The target was complex I intermediate-associated protein 30 (CIA30) from Marinicella, possibly a single domain of it. The site studied was a set of β-strands and their neighboring loops, with a mixture of hydrophobic, polar and charged side chains.

Target sequence: MVTLSSTLIEQPDLYRFNQLQTNQFMIVNDGVMGGKSKSELIINNTSATFSGVVSTENNGGFASVRILWPFNAEDSEGKQLLSIKVNGDGHQYQLRLRTNNSFDGAAYRHTFDTLKGQDTVVTVPLEAFKATFRGRELSDQPALEFGNVKQMGILIAEKQTGPFIIKLNELSLH

Starting design, a helical minibinder of 66 residues: MTFMERVEKLFEKSPDASMFVDFYQDVSKDPKLIKEMTEEDKKIFNSFKKYSEKVLKQERKFMGLN

All structures were generated by a model, and the effects on binding were predicted from those interfaces rather than measured. Each design was made from the template, meaning the best design so far, and compared with it. Changes always refer to binder residues. The first template was the starting design, which had no reliably modelled position on the target.

With Y51F, in helix 4, predicted binding deteriorated relative to the template. The change removed a hydroxyl and kept the aromatic ring. Neither version docked convincingly, so no particular contact could be blamed.

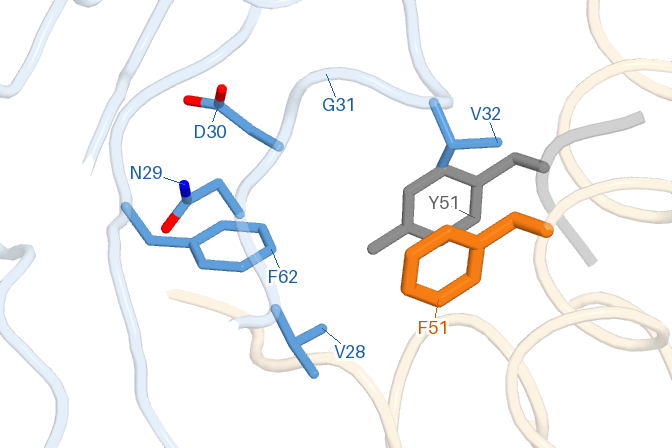
Y51F is shown near target N29, G31 and V32, with the old side chain in gray, the new one in orange and target residues in blue. Only one of the repeated predictions is pictured each time, with dashes for its possible hydrogen bonds; a bond that most other predictions lack is treated as absent in the text.

A17W, in helix 2, seemed to diminish the computed affinity. Tryptophan offers much more hydrophobic surface than alanine but needs room to accommodate it. The binder's placement remained uncertain, and the change was dropped.

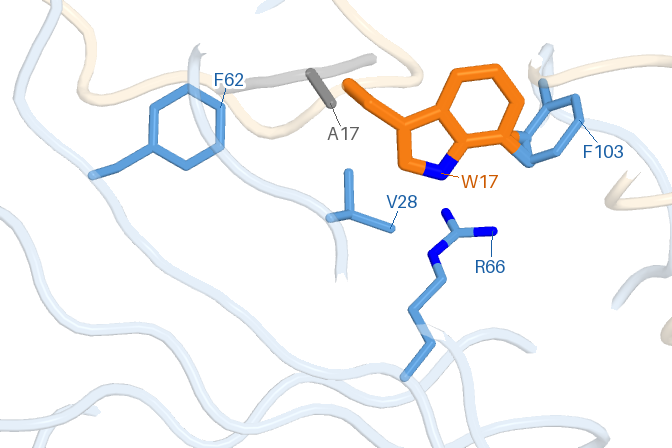
A17W is shown with target V28, F62, R66 and F103.

The predicted effect of S47V, in helix 4, was unfavorable. A small polar side chain became a branched hydrophobic one, which is generally not an ideal helix former. There was no dependable interface to inspect before or after.

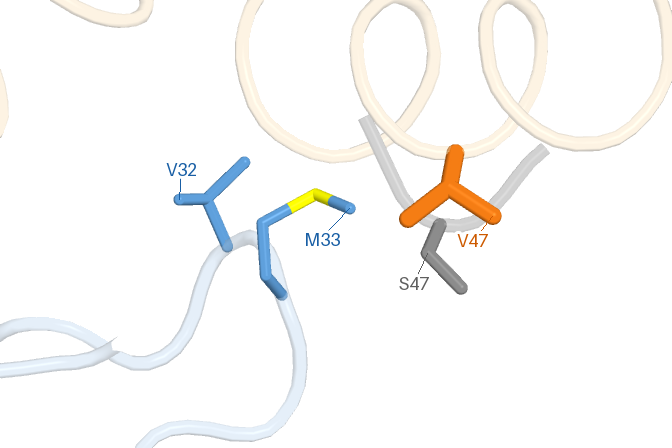
S47V is shown beside target V32 and M33.

E59L, further along helix 4, rendered the binder less sticky toward the target in the model. Leucine gave up the charge and hydrogen-bonding ability of glutamate, and the binder still found no clear placement.

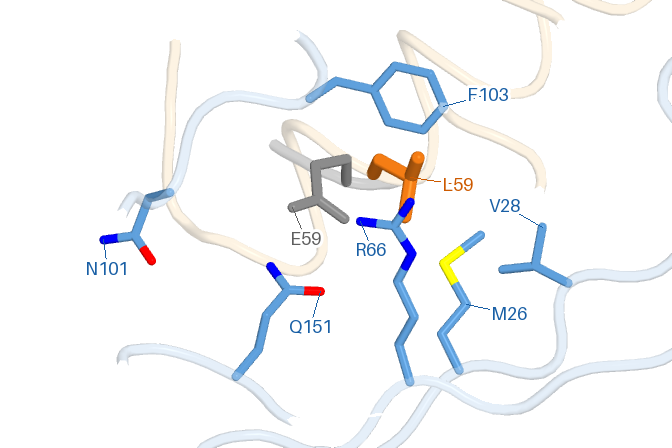
E59L is shown among target M26, R66, F103 and Q151.

After F62V, near the end of helix 4, modelled binding fell below that of the template. Valine kept the position hydrophobic but shortened its reach considerably. The complex stayed too uncertain to explain the decline.

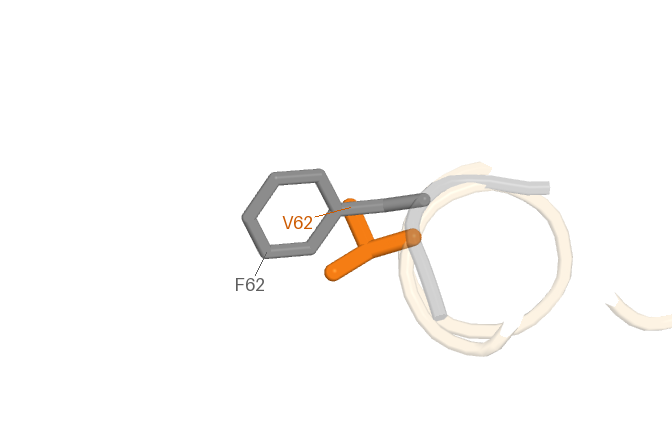
F62V is shown with the old binder overlaid on the new pose, and no target residue near enough to be drawn.

A17L appeared to lower the predicted affinity. Leucine was a more modest enlargement than tryptophan at this helix 2 position, but it too left the docking unresolved.

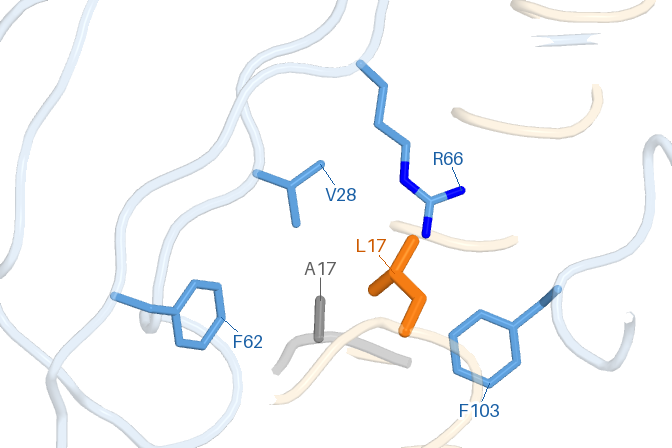
A17L is shown with target V28, F62, R66 and F103.

The combined effect of V55I, Q58L and E59D on computed binding was unfavorable. These helix 4 changes enlarged a hydrophobic residue, replaced an amide with a hydrocarbon and shortened an acid. No credible complex emerged, and their individual effects could not be separated.

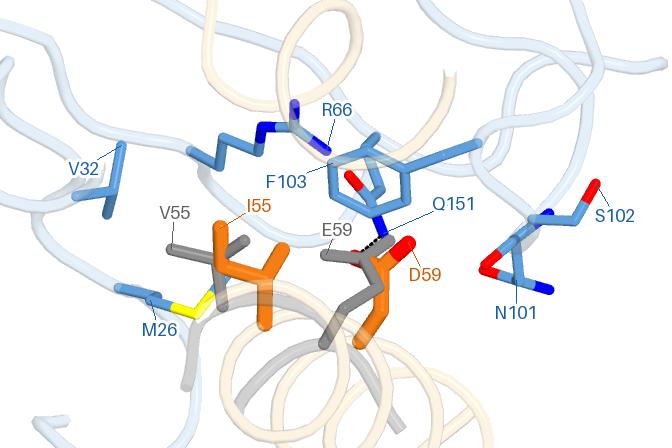
E59D and V55I are shown with target M26, V32, R66, F103 and Q151.

M19E, in helix 2, was predicted to make the binder about as sticky as before. Exchanging a flexible hydrophobic side chain for an acid did not settle the binder on the target, and the starting design remained the template.

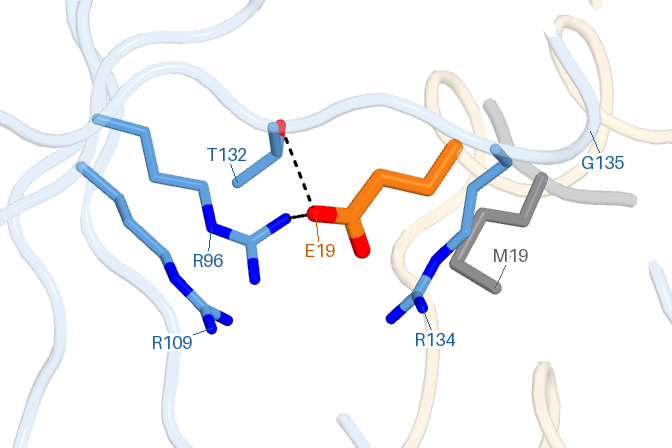
M19E is shown near target R96, R109, R134 and G135.

With F62L, predicted binding improved greatly. The binder now had a well-defined position, in which L62 rested against target Q24, F25, M26 and R66. Leucine probably suited this patch because it reached further than valine without the bulk of a rigid phenyl ring. This design became the template.

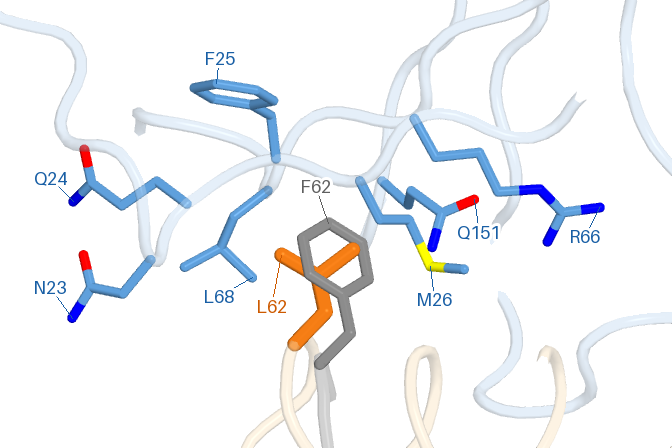
F62L is shown with target Q24, F25, M26 and R66.

Y51L seemed to diminish the modelled affinity sharply. In the template, the tyrosine hydrogen-bonded to the backbone of target N29 and lay against target G31 and V32. With leucine, the binder lost its defined placement. Since phenylalanine had also fared worse, though on a poorly docked template, the hydroxyl may have mattered as well as the ring.

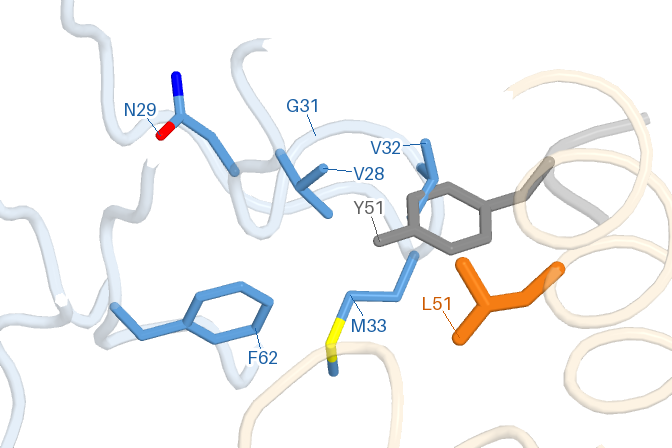
Y51L is shown beside target N29, G31 and V32.

The predicted effect of S47H was strongly unfavorable. Serine had only grazed target V32, whereas histidine hydrogen-bonded to the backbone of target G31 and G34 and leaned on G34. Elsewhere, binder F20 left target D30 and F62 for M33, and binder I44 lost its contact with M33. The new hydrogen bonds apparently did not repay the disturbance to the surrounding packing.

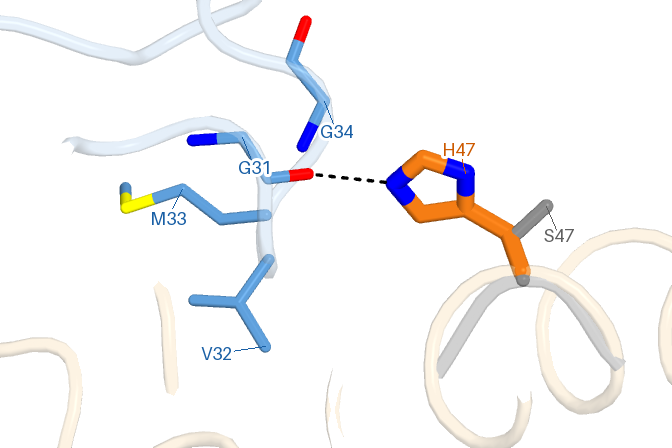
S47H is shown with target G31, V32, M33 and G34.

A17G rendered the binder far less sticky in the model. The alanine had nestled against target F62 and F103, and with glycine the docking became uncertain. Removing the methyl group probably cost both packing and helix stability. Together with the earlier tryptophan and leucine results, this suggested a space suited to a small side chain.

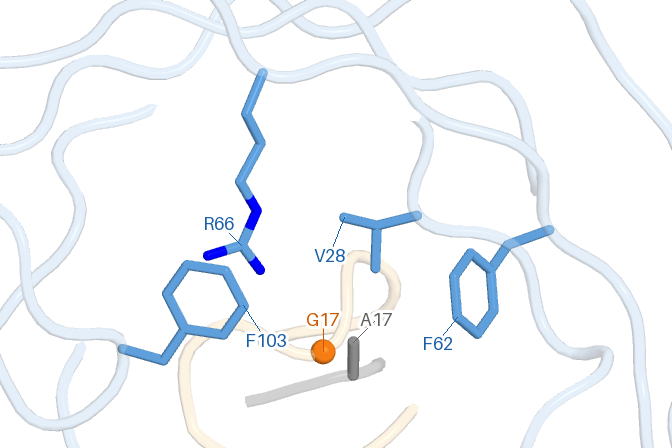
A17G is shown with target F62 and F103, along with V28 and R66.

With D16L, A17I and Q25L together, computed binding deteriorated greatly. Binder D16, in the loop before helix 2, had formed a salt bridge with target R96. Within that helix, A17 had met target F62 and F103, while Q25 only brushed target D104. The new design had no reliable placement. Loss of the salt bridge and crowding at position 17 were both plausible causes, but neither was isolated.

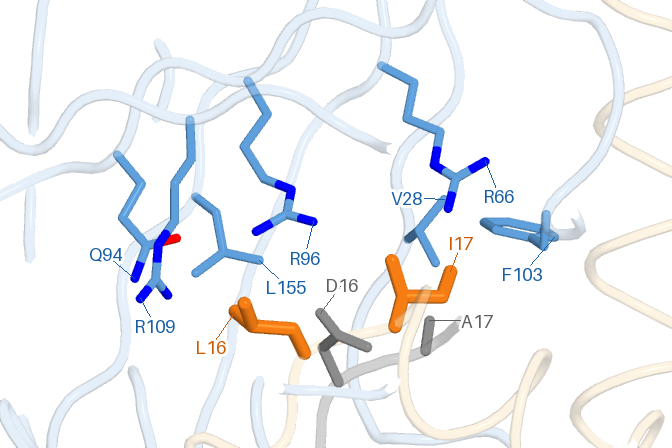
A17I and D16L are shown with target V28, R66, R96 and F103.

S14Q, in the same binder loop, appeared to enhance the predicted affinity greatly. Serine had made no consistent contact, while the longer glutamine reached target G61. A glycine leaves its backbone accessible to a neighboring side chain, although this modest contact hardly explained so large a gain. The change was carried forward with F62L in the new template.

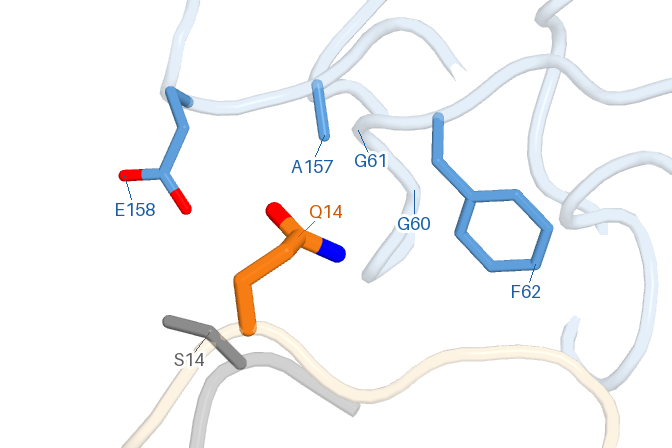
S14Q is shown near target G60, G61, F62 and E158.

The modelled effect of S47E on binding was strongly unfavorable. In place of serine's light touch on target V32, glutamate made a hydrogen bond to the backbone of target M33. Binder V7 also gained contact with M33, but binder Q14 came away from target G61. As with histidine, a larger side chain here seemed to shift the fit elsewhere.

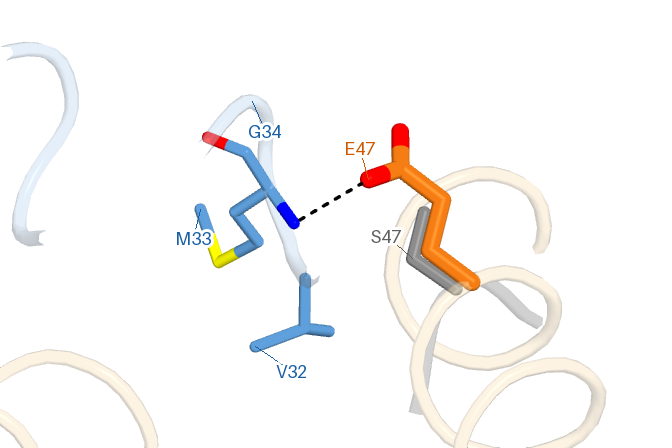
S47E is shown beside target V32, M33 and G34.

F48A, in helix 4, was predicted to make the binder much less sticky toward the target. The phenyl ring had covered target V32 and M33, and without it the binder no longer docked convincingly. Alanine was presumably too short to bury this hydrophobic pair.

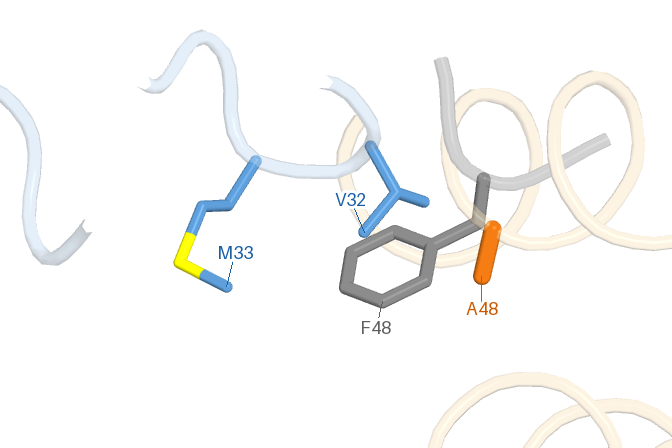
F48A is shown with target V32 and M33.

With F20Y, E39K and E40K together, predicted binding improved. In helix 2, Y20 kept the contacts that phenylalanine had made with target D30, V32 and F62. Positions 39 and 40, in helix 4, had no lasting contact with the target as either glutamate or lysine, and binder Q14 lost its contact with target G61. The contacts therefore did not explain the gain, which could have come from the added hydroxyl, the more positive charge or both. All three changes entered the template.

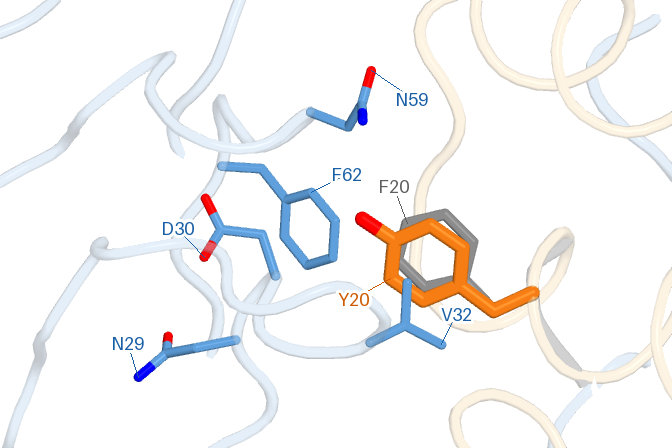
F20Y is shown with target D30, V32 and F62.

L62F, which restored the original residue, seemed to diminish the computed affinity. The ring kept leucine's contacts with target Q24, F25, M26 and R66 and added I67 and L68. Binder E59 gained packing against target M26 and a hydrogen bond to the backbone of target F103, while binder M63 lost target Q151. Phenylalanine could thus be accommodated in this template, but touching more of the target evidently did not amount to a better fit. Leucine was retained.

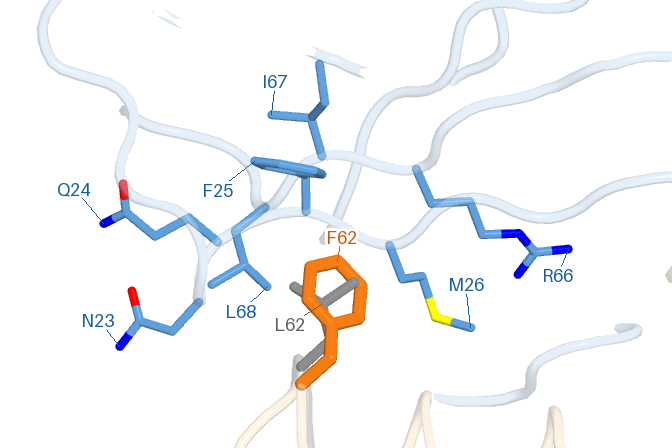
L62F is shown among target Q24, F25, M26, R66, I67 and L68.

The predicted effect of S47V, now tested on a well-docked template, was strongly unfavorable. Valine pressed against target V32, which serine had only skimmed, and that contact alone did not explain the loss. Because histidine, glutamate and valine all fared worse despite their different chemistry, the position probably had little room for anything larger than serine.

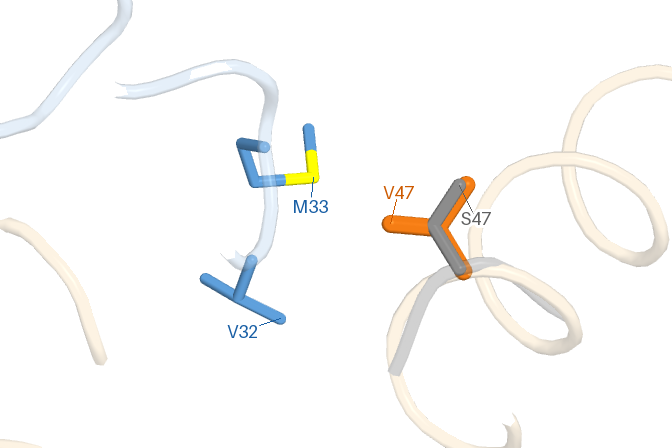
S47V is shown beside target V32 and M33.

The best design overall carried S14Q, F20Y, E39K, E40K and F62L. It had a confidently modelled interface and was predicted to bind far better than the starting design.

Final sequence: MTFMERVEKLFEKQPDASMYVDFYQDVSKDPKLIKEMTKKDKKIFNSFKKYSEKVLKQERKLMGLN

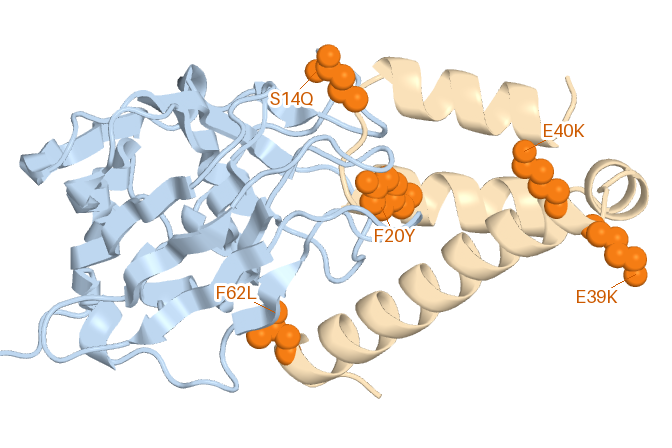
The whole final complex is shown with the target in pale blue, the binder in pale orange and the side chains that differ from the start as orange spheres.

The predictions favored a binder that covered the target's hydrophobic patches with side chains of closely matched size. These were leucine at binder position 62 against target Q24, F25, M26 and R66, alanine at 17 against target F62 and F103, and phenylalanine at 48 over target V32 and M33. Tyrosine at 51 combined packing with a hydrogen bond to the backbone of target N29. Glutamine was favored at 14, although its contact did not persist, and an aromatic ring at 20 met target D30, V32 and F62.

Around that core, the final model paired binder acids with target arginines: D16 with R96, D22 and D26 with R134, and E59 with R66. Binder S18 hydrogen-bonded to target R66, R98 and the F103 backbone, while binder V21, V55 and L56 added hydrophobic cover on target F103. Most of these residues were not tested individually, so their importance was less certain.

The predictions argued against enlarging binder S47, making A17 either larger or smaller, removing the rings at 48 and 51, and using valine or phenylalanine at 62. They favored preserving the fit of the whole interface over adding a local hydrogen bond or extra packing.